A methionine on a beta strand marked the site on this target, a cellulose synthase sequence from Vibrio that may represent a single domain. Around it lay a face built mostly of strands, mixing aromatic rings, small hydroxyl side chains and acids. The binder was a 69-residue minibinder with two helices.

Target sequence: MALKPTIYKFRVSLTDLNRDYFDNFQLTVAQHPSETLTRLAARLIAFCHSAEPDLQFTKGLSSIEEPDIWTRSLTDDIEHWIEVGEPDSERIKKASRLSKKLSIYSFNTKSDAWWKQQSTAISRYANRVYQLDNEGVEAFAALMTRTMDVSVMLTGSDFYIEASGESVQVSMSTLFDSSDA

Starting binder: MRRRRRRRRRRRIREYKEMLRELKEIFKKIFKKAIKKGNPGFRPRFRALQKLYMELLEMMEEEEEEEEE

Here is the predicted structure of the unmutated complex.
């Protein structure tokens, strides 16, 4: 039997106090049958952190030639390639050849082991590598419903998220920034 | 006259920056309280503060643009 994605609809109110950027997004996001709610939550968090008017989710996990999130120019050149998870360095090398900027948002419990193993190779190609607090991402994932309103505030390295009458906090750290090299 | 206008404009810009800093702290307090106690009335208060922050930011940016002219 063919597996169907689950469709989530989010109305996101974004308050990014780091950039003084305020926006509202109506997002339709497909969850692949093999994708956990925690990964879906991490994708939404990554979207909010990198938000700009042209940012879009792709079709999800099943495409080897697409990121999780991207911006593209009017000529379909990939301006920003955003990975959510812990990709291997071979994927990142290929992605770097297809895009002008590459960011990774790691979120799983294996993030530290992944970065220890992969950091040297990935740092040759990625521009930004972030690590989201797994417990915070799981707490946000527990609030997910098929249709929801979400308020997200960014200040410092923290996300403050309100949805479904509950509030959670997700912390983020920067594992690599190419401009620091 | 021109020097006095510049001083007044710079003071207003500093006042806006201080108000924006204070609003950021209020945003944090509201979220931390909501995390601890749940969220009745959170969204109307958050939206009101967001609107105020955006209005102050716009007013400050208008003053900065006038100074650069």
């Amino acid at each position: 039997m063919a597996l169907k994605p689950t469709i989530y609809k989010f109305r996101v109110s974004l308050t990014d106090l780091n950039r003084d950027y305020f926006d509202n997004f109506q997002l339709t996001v497909a969850q692949h049958p093999s994708e956990t709610l925690t990964r879906l939550a991490a994708r939404l968090i990554a979207f909010c952190h990198s938000a700009e008017p042209d940012l879009q989710f792709t079709k999800g996990l099943s495409s080897i030639e697409e990121p999780d999130i991207w911006t593209r120019s009017l000529t379909d050149d990939i301006e920003h390639w955003i990975e959510v998870g812990e990709p291997d360095s071979e994927r990142i090398k290929k992605a770097s050849r297809l895009s002008k900027k590459l960011s990774i948002y790691s979120f799983n419990t294996k993030s530290d082991a992944w970065w220890k193993q992969q950091s040297t190779a990935i740092s040759r190609y990625a521009n930004r590598v972030y690590q989201l607090d797994n417990e915070g991402v799981e707490a946000f994932a527990a609030l997910m419903t098929r249709t929801m309103d979400v308020s997200v505030m960014l200040t410092g390295s923290d996300f403050y998220i309100e949805a479904s009458g509950e509030s959670v906090q997700v912390s983020m750290s920067t594992l690599f920034d190419s401009s620091d090299a | 006259m021109r020097r006095r206008r510049r001083r007044r404009r710079r003071r207003r810009i500093r006042e806006y920056k201080e108000m924006l800093r204070e609003l950021k702290e209020i945003f944090k307090k509201i979220f931390k309280k909501a995390i601890k106690k749940g969220n009745p009335g959170f969204r109307p208060r958050f939206r009101a503060l967001q609107k105020l922050y955006m209005e102050l930011l716009e007013m400050m940016e208008e003053e900065e643009e006038e100074e650069e002219e």

Every structure and binding outcome described here was computed, and none was measured. Each step mutated the incumbent, meaning the best binder so far, and was compared with it.

## Step 1: Q50R

Q50R, in the binder's second helix, increased predicted affinity. The starting design had no reliable pose, but now R50 hydrogen-bonded to the target's T15 and the backbone of L14, and lay against F22. Arginine's long stem and several hydrogen-bond donors probably suited this mix of a ring and polar groups. The variant became the incumbent.

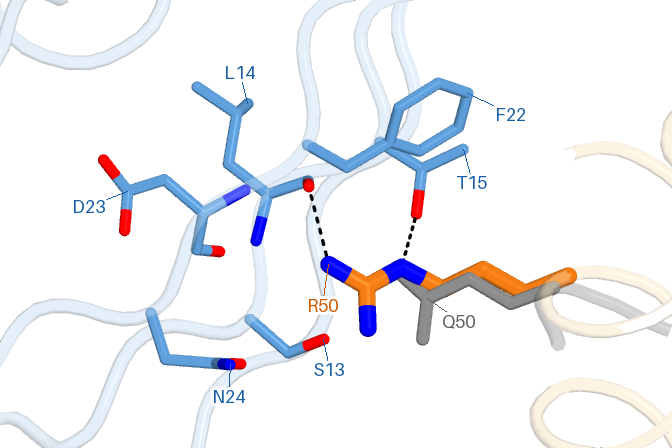
Q50R near target S13, L14, T15 and F22, with the old side chain gray, the new one orange and target residues blue. These views use one predicted model apiece and draw its polar contacts as dashes; the text goes by what most predictions agree on, which may be fewer bonds.

## Step 2: F46H

Predicted affinity decreased with F46H, also in the second helix. F46 had rested on the target's T15 and that methionine, M153, whereas the variant could not be placed with confidence. A smaller, more polar ring was presumably a poorer cover for methionine.

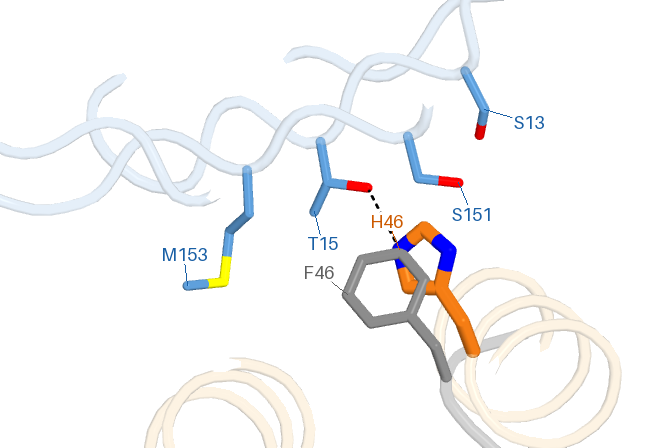
F46H beside target S13, T15, S151 and M153.

## Step 3: M54S

Farther along that helix, M54S lowered predicted affinity. M54 had leaned on the target's F22, and with serine the pose became uncertain. Serine probably offered too little nonpolar surface to the ring.

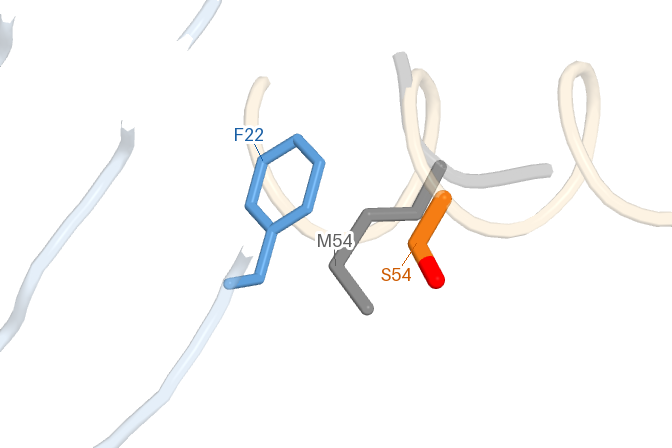
M54S beside target F22.

## Step 4: F31H, F46K, M54A

Together, F31H, F46K and M54A caused a large decrease in predicted affinity. F31, in the first helix, had touched target M153, Y160, I161 and E162, while F46 and M54 had covered T15, M153 and F22. No dependable pose remained. Three large hydrophobic groups went at once, so their shares of the loss were unknown.

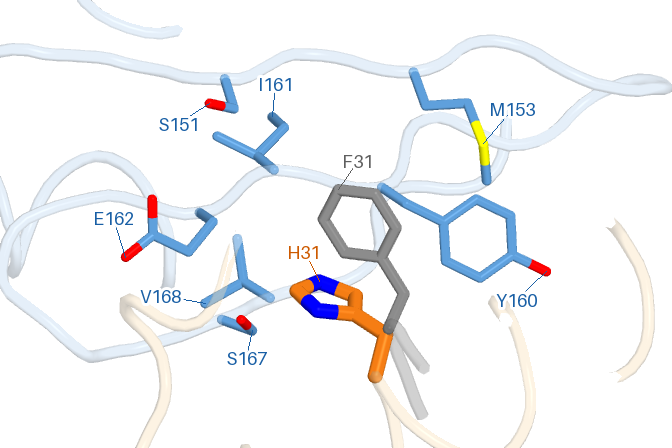
F31H near target M153, Y160, I161 and E162, with the variant laid onto the earlier design's pose.

## Step 5: F31W

F31W left predicted affinity essentially unchanged. Tryptophan kept all of phenylalanine's partners and also reached the target's S151. Elsewhere, binder R50 gained a hydrogen bond to target S13, while binder R43 lost its hydrogen bond and salt bridge to target D149. The position seemed to have room for a bigger ring without net benefit, and F31 stayed.

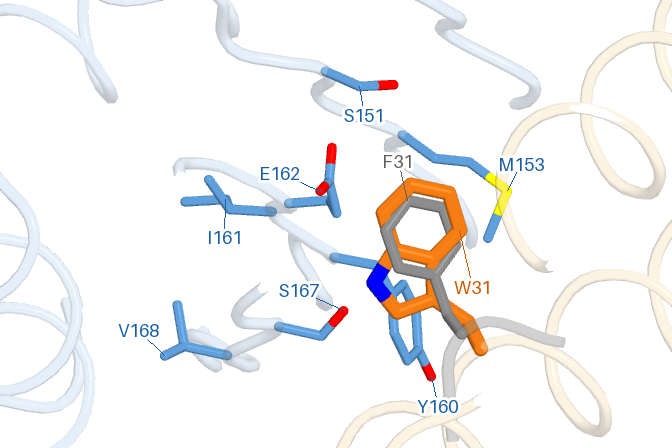
F31W among target S151, M153, Y160, I161 and E162.

## Step 6: K28T, F42R, R43H

Predicted affinity fell sharply under K28T, F42R and R43H. K28 had touched the target's T155 and F42 its E162, while R43 had formed salt bridges with both D149 and E162. The variant had no trustworthy pose. Losing arginine's reach to the two acids was a plausible cause, but the mutations were not separated.

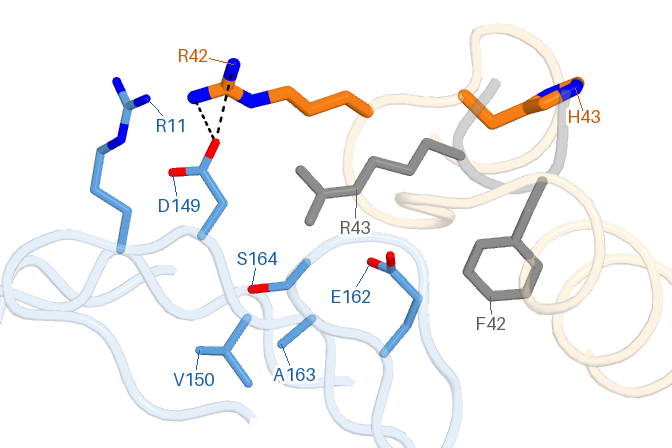
R43H and F42R near target D149, V150 and E162.

## Step 7: R47F

With R47F, in the second helix, predicted affinity increased. R47 had made no lasting contact, whereas phenylalanine settled against the target's S13. Binder R50 also gained a hydrogen bond to S13, though R43 lost its salt bridge to target D149. The ring probably helped by covering more of the strand surface, and it was carried forward.

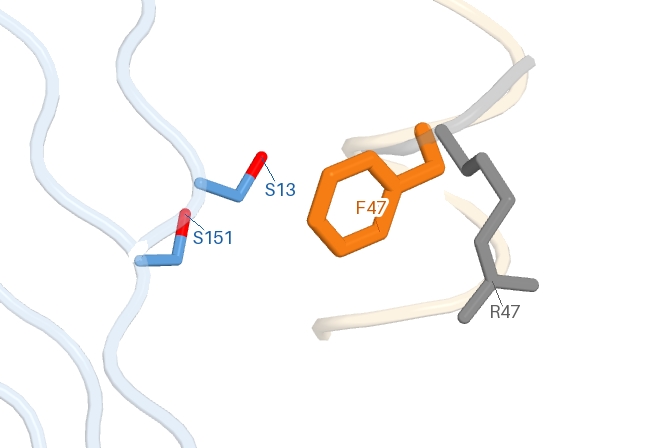
R47F beside target S13 and S151.

## Step 8: F27M, K32Q, K33A

Three first-helix mutations, F27M, K32Q and K33A, raised predicted affinity. M27 kept phenylalanine's contact with target M153 but not with L17. Position 32 only grazed target Y160 before and after, position 33 had no steady partner, and binder R50 lost its bond to S13. The contacts did not explain the gain. All three entered the incumbent.

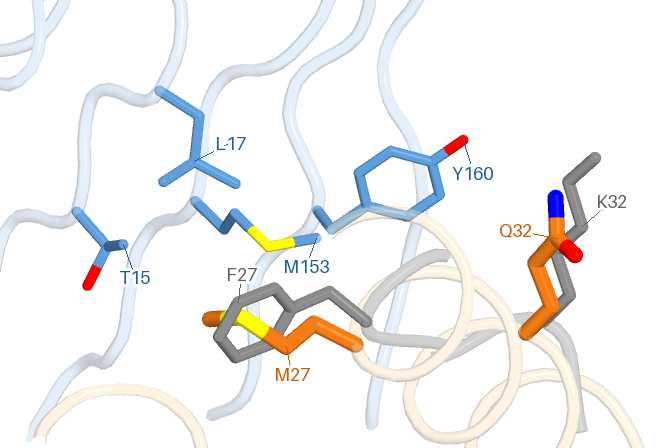
F27M and K32Q near target T15, L17, M153 and Y160.

## Step 9: M54R

M54R decreased predicted affinity. Arginine still touched the target's F22, and binder R43 and R50 even added contacts with D149 and S13, respectively. The contacts thus gave no clear reason, though the result, like that for serine, suggested a preference for a nonpolar side chain here. M54 stayed.

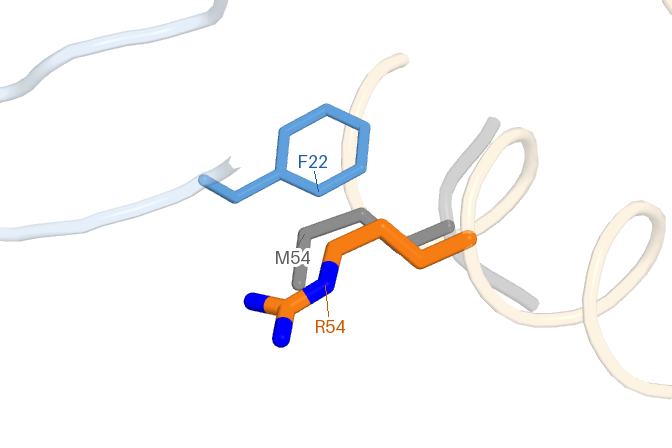
M54R beside target F22.

## Step 10: Q32M, R43K, R50I

A steep drop in predicted affinity followed Q32M, R43K and R50I. M32 lay more fully against the target's Y160. K43 kept the salt bridge to E162 but lost the hydrogen bond to the D149 backbone, and I50 kept F22 but could not hydrogen-bond to L14 or T15. First-helix contacts also shifted. The lost arginine bonds probably mattered, although no mutation was tested alone.

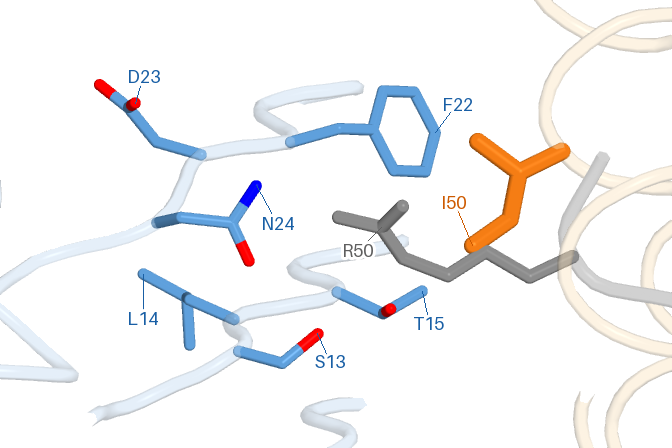
R50I near target S13, L14, T15 and F22.

## Step 11: L57Q

Predicted affinity went down with L57Q, in the second helix. Both side chains touched the target's D20, so the local contacts explained little. The binder gained hydrogen bonds from Q32 to target Y160 and from R50 to the D23 backbone, but M27 left M153 and K28 left Y160. That lost packing may have outweighed the new bonds.

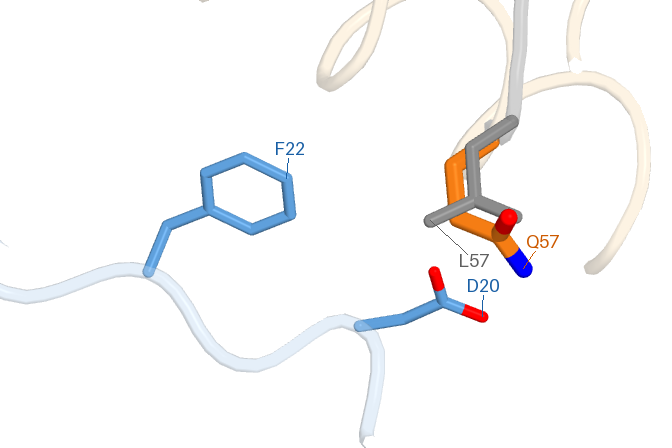
L57Q beside target D20 and F22.

## Step 12: R3G, L20M, K24R

R3G, L20M and K24R, all in the first helix, increased predicted affinity. Positions 3 and 20 had no steady target contact either way. R24 kept lysine's contact with target L17 and also reached T155, hydrogen-bonding to it. New backbone hydrogen bonds joined binder F31 and A34 to target S167, and binder N39 to target G165. K24R was the likeliest contributor, but it was not isolated. All three were kept.

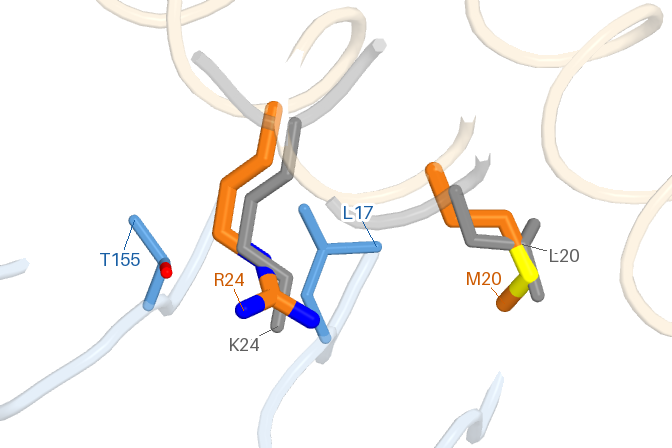
K24R and L20M near target L17 and T155.

## Step 13: R24Y

R24Y brought a large decrease in predicted affinity. Tyrosine preserved the contacts with target L17 and T155, including the hydrogen bond. However, binder M27 shifted from M153 to L17, K28 left T155, and F31 lost its backbone bond to S167. The stiff ring may have unseated the helix, or the positive charge may have mattered.

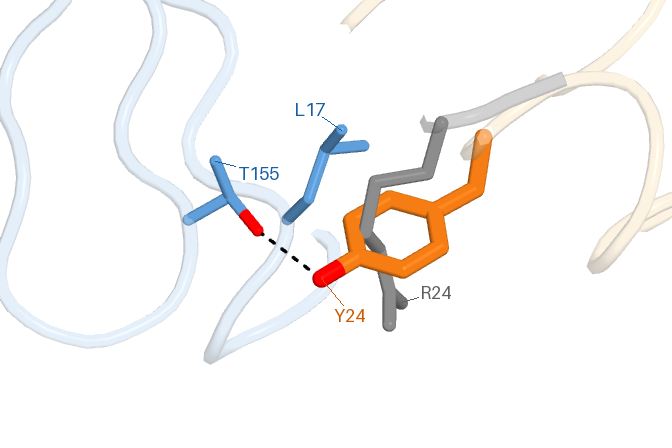
R24Y beside target L17 and T155.

## Step 14: K28E

The charge reversal K28E lowered predicted affinity. Glutamate touched target T155 and Y160 as lysine had, and binder Q32 gained a hydrogen bond to Y160, but the bonds from binder F31, A34 and N39 to target S167 and G165 disappeared. An acid plausibly fitted poorly on a face already carrying several acids.

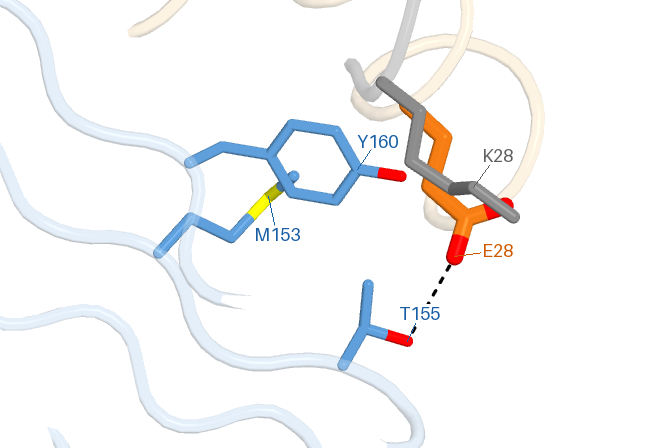
K28E near target M153, T155 and Y160.

## Step 15: F31M

Predicted affinity decreased greatly with F31M. Methionine still met the target's M153 and Y160 but no longer I161 or E162, and the backbone bonds to S167 and G165 were lost. Since tryptophan had been tolerated, the position appeared to need a broad, flat ring rather than hydrophobicity alone.

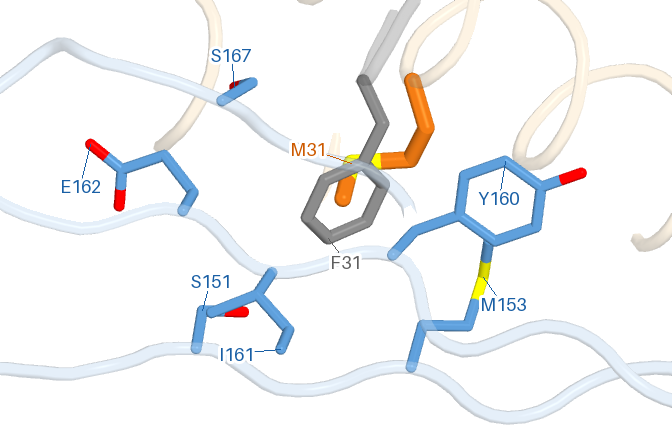
F31M among target M153, Y160, I161, E162 and S167.

## Step 16: K28P, F42Y, L57K

Combining K28P, F42Y and L57K reduced predicted affinity by a wide margin. Y42 added a hydrogen bond to target E162, and K57 formed a salt bridge with D20 but gave up leucine's contact with F22. P28 traded Y160 for L17 and M153, while binder F31 and A34 lost their bonds to S167. Proline lacks the amide hydrogen a helix needs, making it a suspect, though an unconfirmed one.

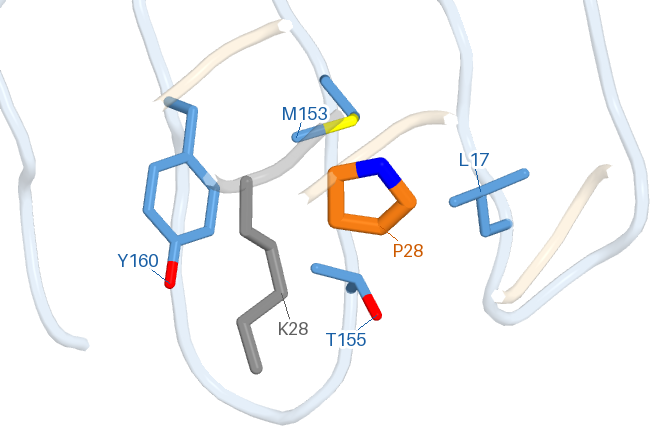
K28P near target L17, M153, T155 and Y160.

## What the target wanted

The best design was the incumbent from step 12, carrying R3G, L20M, K24R, F27M, K32Q, K33A, R47F and Q50R. Its predicted affinity was far above the start's, and its modelled interface was confident.

Final binder: MRGRRRRRRRRRIREYKEMMRELREIMKKIFQAAIKKGNPGFRPRFFALRKLYMELLEMMEEEEEEEEE

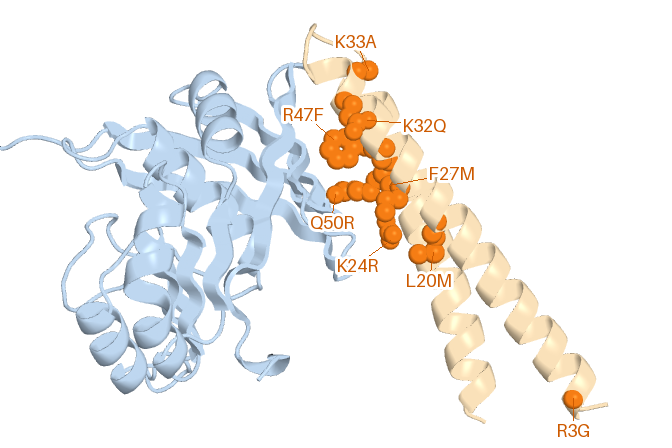
The whole final complex, with the target pale blue, the binder pale orange and side chains differing from the start as orange spheres.

The predictions favored a hydrophobic center over the target's M153, with a large aromatic at binder position 31 and phenylalanine at 46, flanked by M27. They also favored phenylalanine at 47 against target S13, and nonpolar M54 and L57 joining Y53 around target F22.

Around that center, they favored long, basic side chains: binder R50 bonding to target S13, L14 and T15, R24 reaching T155, K28 lying on T155 and Y160, and R43 meeting D149 and E162, though R43 was never varied alone. The best model also tied the end of the first helix and its adjoining loop to target S167 and G165 through backbone hydrogen bonds.

The predictions argued against methionine at 31, histidine at 46, polar or charged residues at 54 and 57, tyrosine at 24, and glutamate or probably proline at 28. They also disfavored adding polar bonds at the expense of packing across the target's strands.